A surface built largely of alanine, threonine, valine and proline offers a binding partner little to grip. Its side chains are short, and the partner must fit closely over them while also accommodating exposed backbone and neighbouring charges. This is the problem facing a nanobody at a site on phosphoribosyl-AMP cyclohydrolase, where a helix lies beside strand and loop residues. All structures and outcomes described here are computed, and none rests on a binding measurement.

The target sequence: MSEITSELIEAAQQAWGNGIVRIAAAHTAGENYEQVAHDHVTTLYAYGLTPVLFKPTLAAEVQFRSTFDEALSYFVATNNACPEDKGFAIKGWTAVRFENVDILTEGTVGMAMGNYFFTTPEGDEVKVEYSFGYLLDDEGNVRINLHHSSMPYAP

The starting nanobody: QLQLVESGGGLVQAGGSLRLSCTASGSAGVMGWFRQGPGKEREFVALIYIKTGYTYYVDSVKGRFTISRDNAKNTLYLQMNSLKSEDTAVYYCAAKTTLKSLRFDYWGKGTRVTVSS

Predicted starting complex, target first:
Amino acid sequence: MSEITSELIEAAQQAWGNGIVRIAAAHTAGENYEQVAHDHVTTLYAYGLTPVLFKPTLAAEVQFRSTFDEALSYFVATNNACPEDKGFAIKGWTAVRFENVDILTEGTVGMAMGNYFFTTPEGDEVKVEYSFGYLLDDEGNVRINLHHSSMPYAP
Amino acid sequence: QLQLVESGGGLVQAGGSLRLSCTASGSAGVMGWFRQGPGKEREFVALIYIKTGYTYYVDSVKGRFTISRDNAKNTLYLQMNSLKSEDTAVYYCAAKTTLKSLRFDYWGKGTRVTVSS
């Protein structure tokens, strides 16, 4: 039985960030960005394996994305699952970098909290807060089972 | 007004190589190459994000084509190796410069690549 490590979690974070950029690039290119996003969620999230607790920053009406289709709608807004969505991943992000406050692991589960920074096409960074929960699936791959994302408090 | 001028097209045998160039008159956030084969719709080939260097390719050219940029010369390149007859097309340089544009909004006139078998 493998154990989850901080190195595995950091690799999953890198894969998640690269996936956002790939979706954005596919959209800019006029390619099938919905398929890229579908593969991103399938690979990195635990939908279909265990409940996933997902509250993304921009979700106001359907705040908690309990199904695969609701999560996909948040990223690319190509289905009718959540009409409020405009597609977070199709905003032209060119990079995502992570700064963990800490990563905690116990057996096959882990969690991380920190900031990630989304780079616009112009080179500016948008600072966002995350909390991630992770688990190892039966094949030893790291899957997200909790994702809460928010903007820093602005008085 | 951004101007894009392509060069480097020509006739090449299958398995051969060509390097396309695109000189830009100004700055862009994203630059790329598209192509239009005979009787076909214009299709995406490759792009590069200018500030980060991130590249993205259509699957059919991965491992064969390389997009790059010379910042000093304000020139975009497409190195095309292991060319196939299906690569025959007019190749267009394109750029995305506006913060609010969702698509490429500046285009060159194209350069023809013919791959003979």

Residues are numbered sequentially along each chain, with no antibody numbering scheme. On the target, the helical part of the site runs from Val21 to Ala29 and is followed by Glu31, while Thr94 lies on a strand and Pro121 and Glu122 in a loop. Each variant is made from, and compared with, the best design so far, called the current lead.

The first variant combines p.Thr52Val and p.Phe104Tyr. In the starting nanobody, Thr52 rests against target Thr94, and Phe104 against target Thr28. Predicted binding is far stronger, and this variant becomes the current lead. Val52 keeps the Thr94 contact, while Tyr104 forms a hydrogen bond to the backbone of Thr28. Elsewhere, binder Tyr49 gains packing against target Thr28 and Pro121, and binder Tyr54 reaches Thr94. Better nonpolar packing and the new hydrogen bond may both contribute, but this comparison cannot separate them.

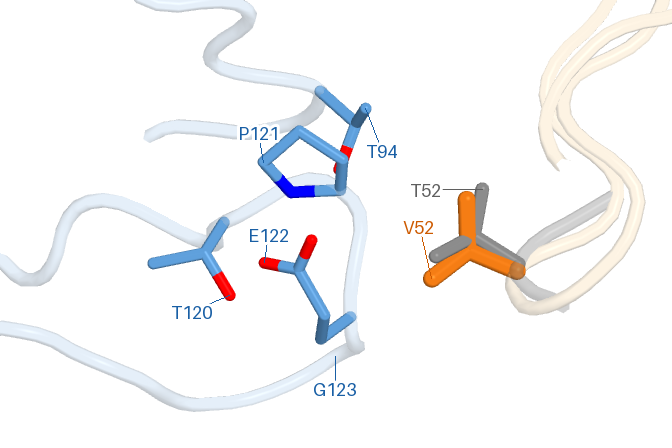
The p.Thr52Val substitution near target Thr94, Pro121 and Glu122, with the old binder laid onto the new pose, the old side chain gray, the new one orange and target residues blue. The close-ups each come from a single predicted structure, whose polar contacts are dashed; the text goes by what most predictions agree on, which may be fewer bonds.

The next variant carries p.Leu47Val and p.Lys51Asp. Binder Leu47 covers target Thr28 and Ala29, and binder Lys51 lies against target Glu122. The pair ranks far worse, and the nanobody can no longer be placed reliably on the target. Valine may be too short to reach the helix, and aspartate would bring a negative charge close to Glu122; either or both could be responsible.

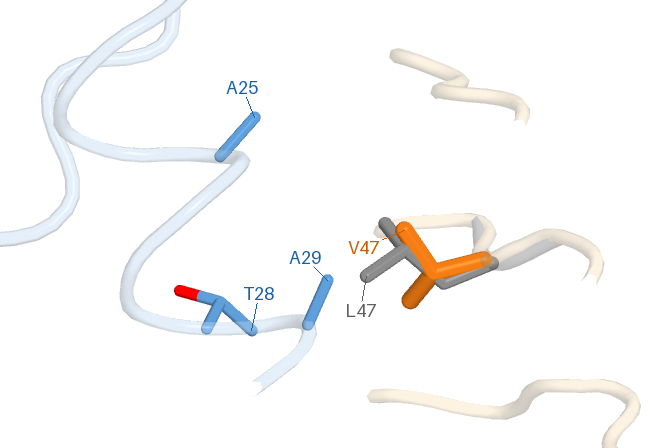
The p.Leu47Val substitution beside target Ala25, Thr28 and Ala29, with the variant laid onto the earlier design's pose.

Another pairing joins p.Val30Thr with p.Tyr54Gly. In the current lead, Val30 touches target Thr28, and the Tyr54 ring spans target Val21, Ala25 and Thr94. This variant scores far below the lead and yields no dependable model of the complex. Glycine removes a ring that bridges helix and strand, a plausible cause, although the polar group added at position 30 may also matter.

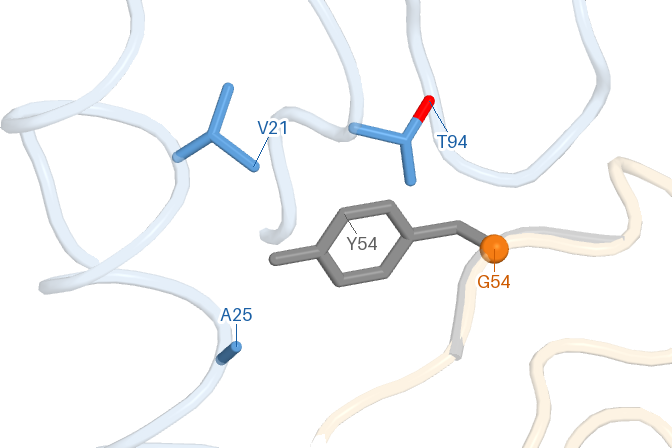
The p.Tyr54Gly substitution with target Val21, Ala25 and Thr94, superimposed on the earlier design's pose.

The substitutions p.Tyr56Asn and p.Leu99Glu address different parts of the site. Binder Tyr56 lies over target Ala25, Ala26 and Ala29 and hydrogen-bonds to Glu31, while binder Leu99 meets target Pro121. The modelled interaction gets much weaker, and the binding geometry becomes uncertain. Asparagine probably cannot cover the alanines as a ring does, and glutamate is an unlikely partner for proline, but their separate costs are unknown.

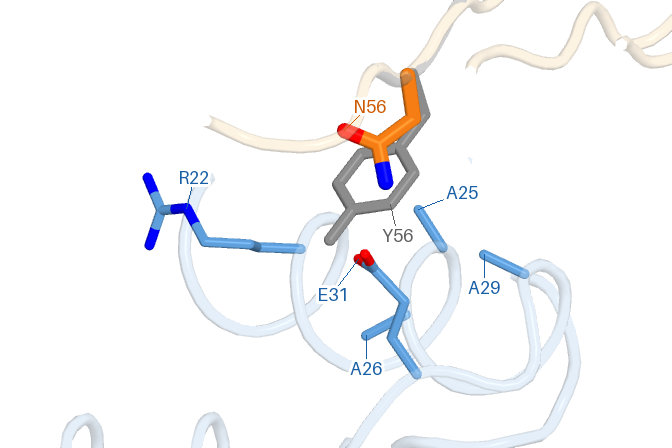
The p.Tyr56Asn substitution near target Ala25, Ala26, Ala29 and Glu31, overlaid on the earlier design's pose.

A single substitution, p.Tyr49Asp, replaces a binder residue that hydrogen-bonds to target Thr28 and nestles among Thr28, Thr94 and Pro121. The variant is predicted to bind far worse, with no trustworthy arrangement of the two proteins. Tyrosine here touches helix, strand and loop at once. A short carboxylate presumably cannot span that space and would be costly to shield from water.

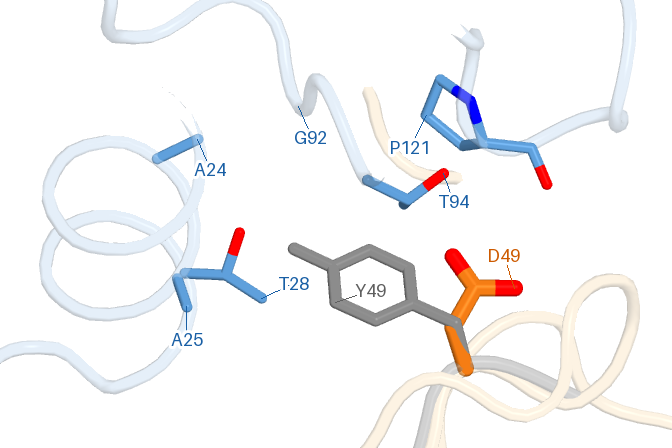
The p.Tyr49Asp substitution among target Thr28, Thr94 and Pro121, laid onto the earlier design's pose.

With p.Tyr54Phe, the binder ring that contacts target Val21, Ala25 and Thr94 gives up its hydroxyl. The variant ranks better and becomes the current lead. Phe54 keeps the same partners, while binder Tyr56 gains packing against target Glu31 and binder Val52 loses its contact with Thr94. The likely explanation is that this mostly nonpolar patch suits a ring with no polar group to satisfy.

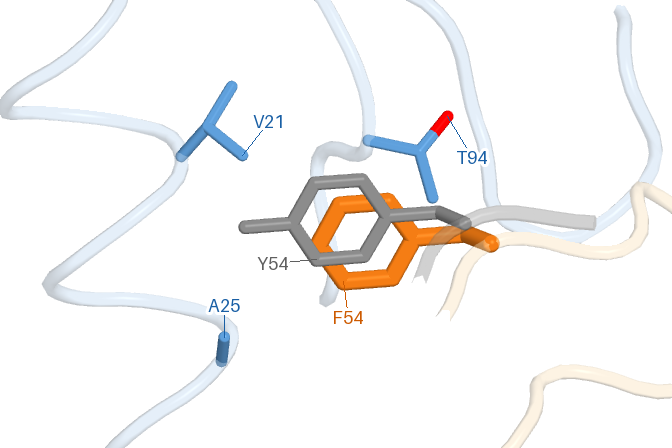
The p.Tyr54Phe substitution beside target Val21, Ala25 and Thr94.

The same chemical change elsewhere, p.Tyr104Phe, restores the starting residue where the binder hydrogen-bonds to the backbone of target Thr28. Predicted binding is weaker, so Tyr104 stays. Phenylalanine only grazes Thr28, and binder Tyr56 loses its packing against Glu31. Unlike the hydroxyl at position 54, this one has a hydrogen-bonding partner on the target, which probably accounts for its value.

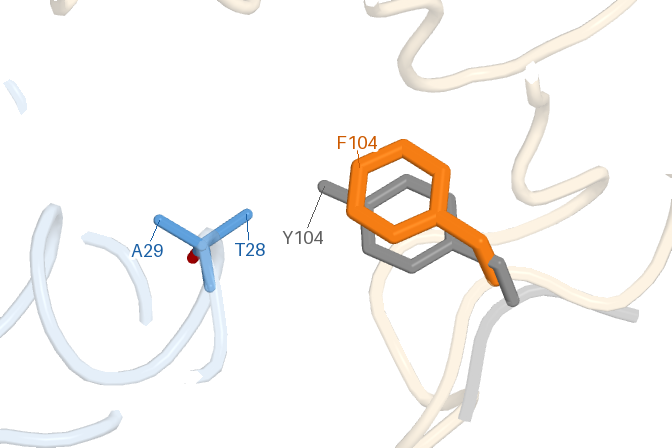
The p.Tyr104Phe substitution beside target Thr28 and Ala29.

In p.Val30Leu, a binder side chain resting on target Thr28 grows by one carbon. The variant scores far below the current lead. Leu30 still touches Thr28, but binder Tyr49 no longer packs against that residue. The longer, differently branched side chain may crowd Tyr49 out of position, preserving its own contact at a neighbour's expense.

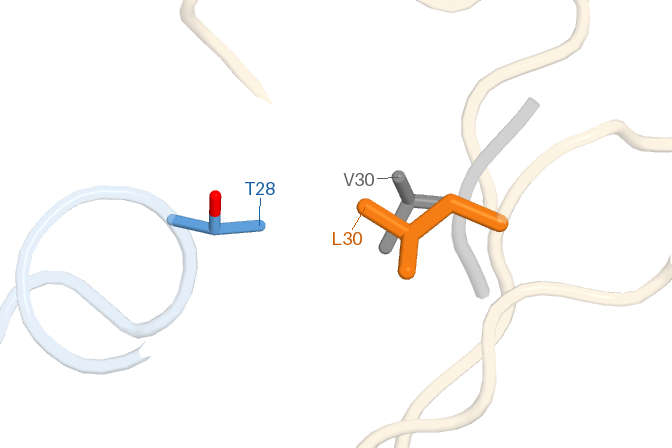
The p.Val30Leu substitution next to target Thr28.

The substitution p.Val52Thr returns another binder position to its starting residue. In the current lead, Val52 leans on target Glu122. The modelled interaction gets weaker, and valine is retained. Thr52 makes only glancing contact with target Pro121, Glu122 and Gly123, and a new salt bridge between binder Asp59 and target Arg22 does not make up the difference. Because valine and threonine are similar in shape, the result suggests a preference for a nonpolar group here.

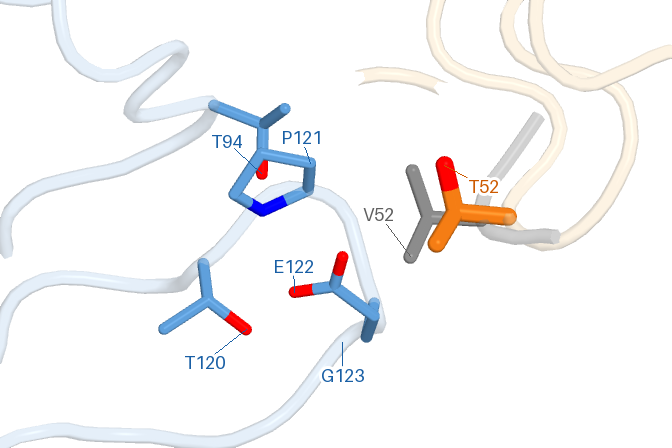
The p.Val52Thr substitution near target Thr94, Pro121, Glu122 and Gly123.

Both p.Leu47His and p.Tyr56Phe, made together, face the target helix. Binder Leu47 contacts Thr28 and Ala29. Binder Tyr56 now hydrogen-bonds to target Arg22 and Glu31, and lies against both as well as Ala25, Ala26 and Ala29. The variant ranks far worse, and no reliable complex emerges. Phenylalanine cannot make those hydrogen bonds, and histidine brings polarity to a largely nonpolar contact, so the loss cannot be assigned to either alone.

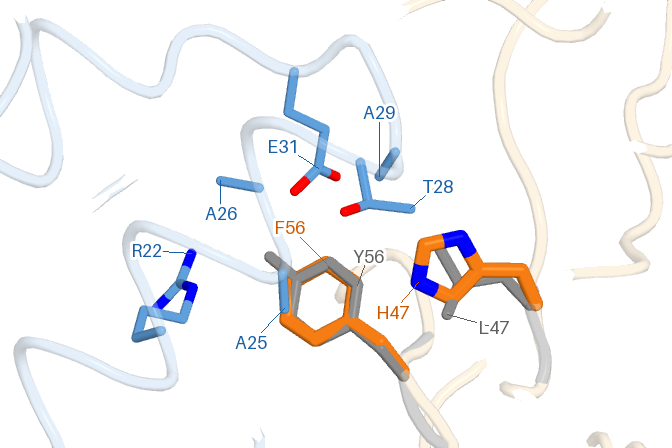
The p.Tyr56Phe and p.Leu47His substitutions with target Arg22, Thr28, Ala29 and Glu31, superimposed on the earlier design's pose.

Made alone, p.Tyr56Asp exchanges that same tyrosine, with its alanine contacts and its bonds to Arg22 and Glu31, for a small acid. Predicted binding is far weaker, and the nanobody's placement is unresolved. Although aspartate could in principle pair with Arg22, it would probably leave the alanines uncovered and might repel Glu31.

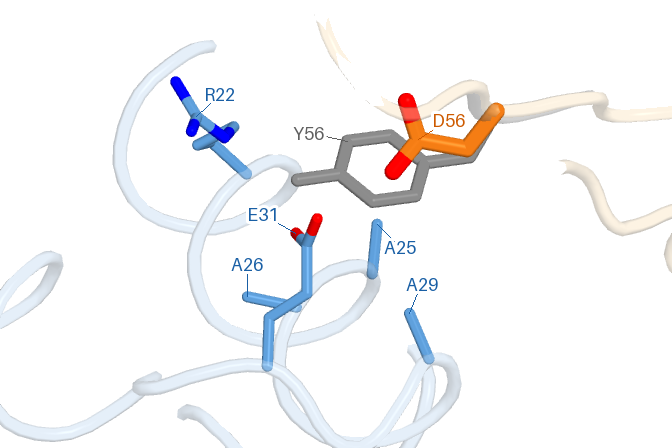
The p.Tyr56Asp substitution near target Arg22, Ala25, Ala26, Ala29 and Glu31, overlaid on the earlier design's pose.

With p.Val52Phe, an aromatic ring replaces the binder valine that adjoins target Glu122. This variant is predicted to bind much worse. There is no dependable structure from which to read new contacts, but a large, rigid ring may not fit between Thr94 and the target loop. Nonpolar character alone is apparently insufficient.

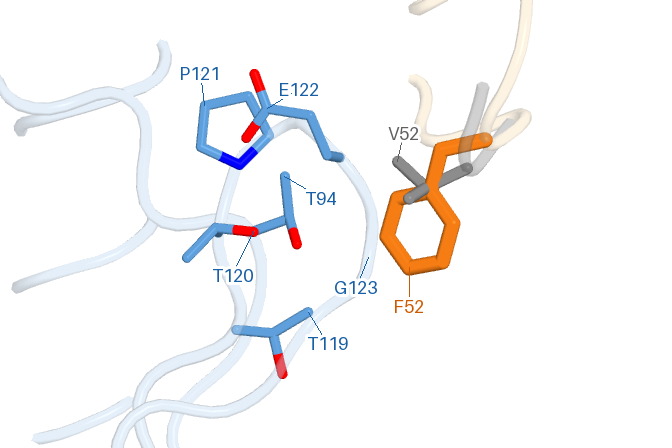
The p.Val52Phe substitution near target Thr94, Pro121 and Glu122, laid onto the earlier design's pose.

The substitution p.Gly29Leu adds a side chain at a binder position with no consistent target contact. The variant scores above the current lead and takes its place. Leu29 settles against target Pro121, binder Leu99 gives up its own contact with that proline, and binder Val52 regains Thr94. A leucine at position 29 may be better placed to cover the nonpolar proline ring, and replacing glycine could also make the binder loop less flexible.

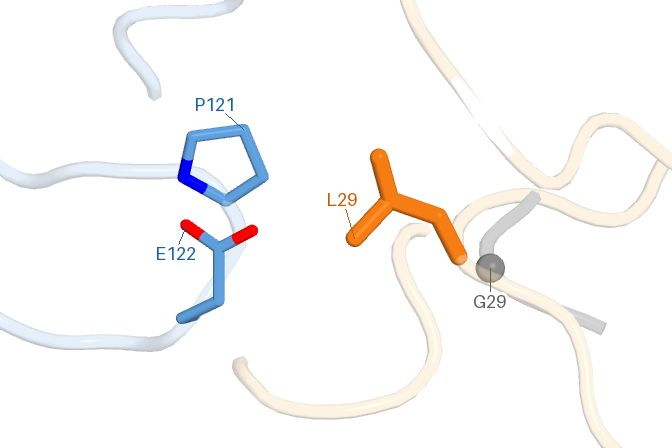
The p.Gly29Leu substitution beside target Pro121 and Glu122.

A further variant combines p.Val52Met and p.Leu102Ile, at binder residues that touch target Thr94 and His27, respectively. It ranks about level with the current lead, and neither substitution is carried forward. Met52 reaches Thr94, Glu122 and Gly123, Ile102 shifts to target Gly30 and Tyr33, and binder Leu99 picks up target Thr28. Flexible methionine may fit where phenylalanine seemingly cannot, although opposing effects of the two substitutions could cancel. Broader contact need not mean stronger predicted binding.

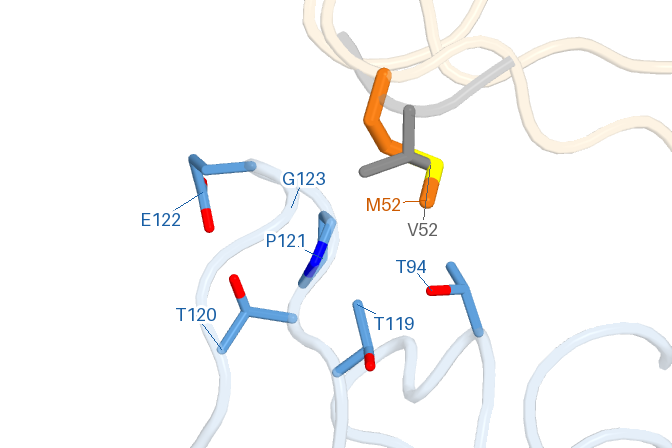
The p.Val52Met substitution near target Thr94, Glu122 and Gly123.

The substitution p.Tyr104Phe recurs, now in the lead that contains Leu29, where Tyr104 still bonds to the backbone of target Thr28. Again the modelled interaction gets weaker. Phe104 scarcely reaches Thr28, and this time binder Tyr56 loses its hydrogen bond to target Arg22. The same outcome in two backgrounds supports the inference that the Tyr104 hydroxyl helps to seat the nanobody on the helix.

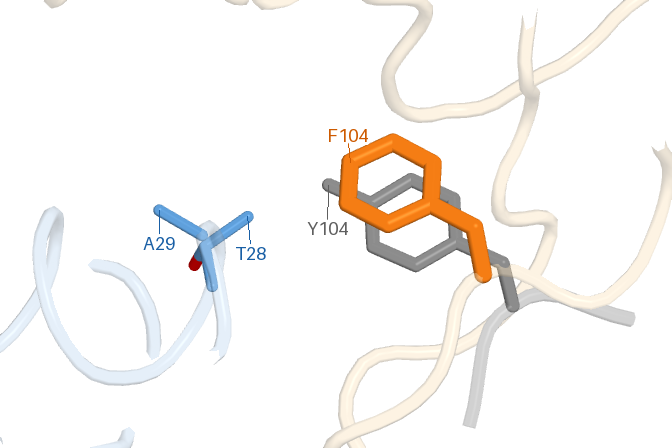
The p.Tyr104Phe substitution with target Thr28 and Ala29.

The best design overall carries p.Gly29Leu, p.Thr52Val, p.Tyr54Phe and p.Phe104Tyr. It ranks far better than the starting nanobody, and its interface is predicted with confidence.

Its sequence: QLQLVESGGGLVQAGGSLRLSCTASGSALVMGWFRQGPGKEREFVALIYIKVGFTYYVDSVKGRFTISRDNAKNTLYLQMNSLKSEDTAVYYCAAKTTLKSLRYDYWGKGTRVTVSS

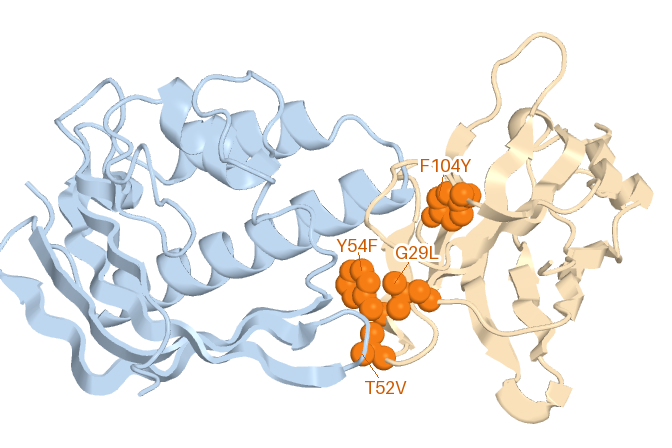
The whole final complex, with the target pale blue, the binder pale orange and the side chains that differ from the start as orange spheres.

For this target, the predictions favor aromatic rings laid over short side chains, with hydroxyls where the target offers them a partner. Binder Tyr49 links Thr28 with Thr94 and Pro121, Tyr56 covers the helical alanines while bonding to Arg22 and Glu31, and Tyr104 engages the Thr28 backbone. At binder position 54, facing Val21, Ala25 and Thr94, phenylalanine is preferred to tyrosine.

Around these rings, the predictions favor aliphatic binder residues of fitting size: leucine at 29 against Pro121, valine at 30 against Thr28, and valine at 52 beside Thr94, where methionine may also be tolerated. Binder Leu47 on the helix and Lys51 beside Glu122 are sensible to keep, though the evidence for them comes only from paired substitutions. The changes to avoid are aspartate in place of Tyr49 or Tyr56, leucine at 30, a polar or aromatic side chain at 52, and removal of the hydroxyl at 104.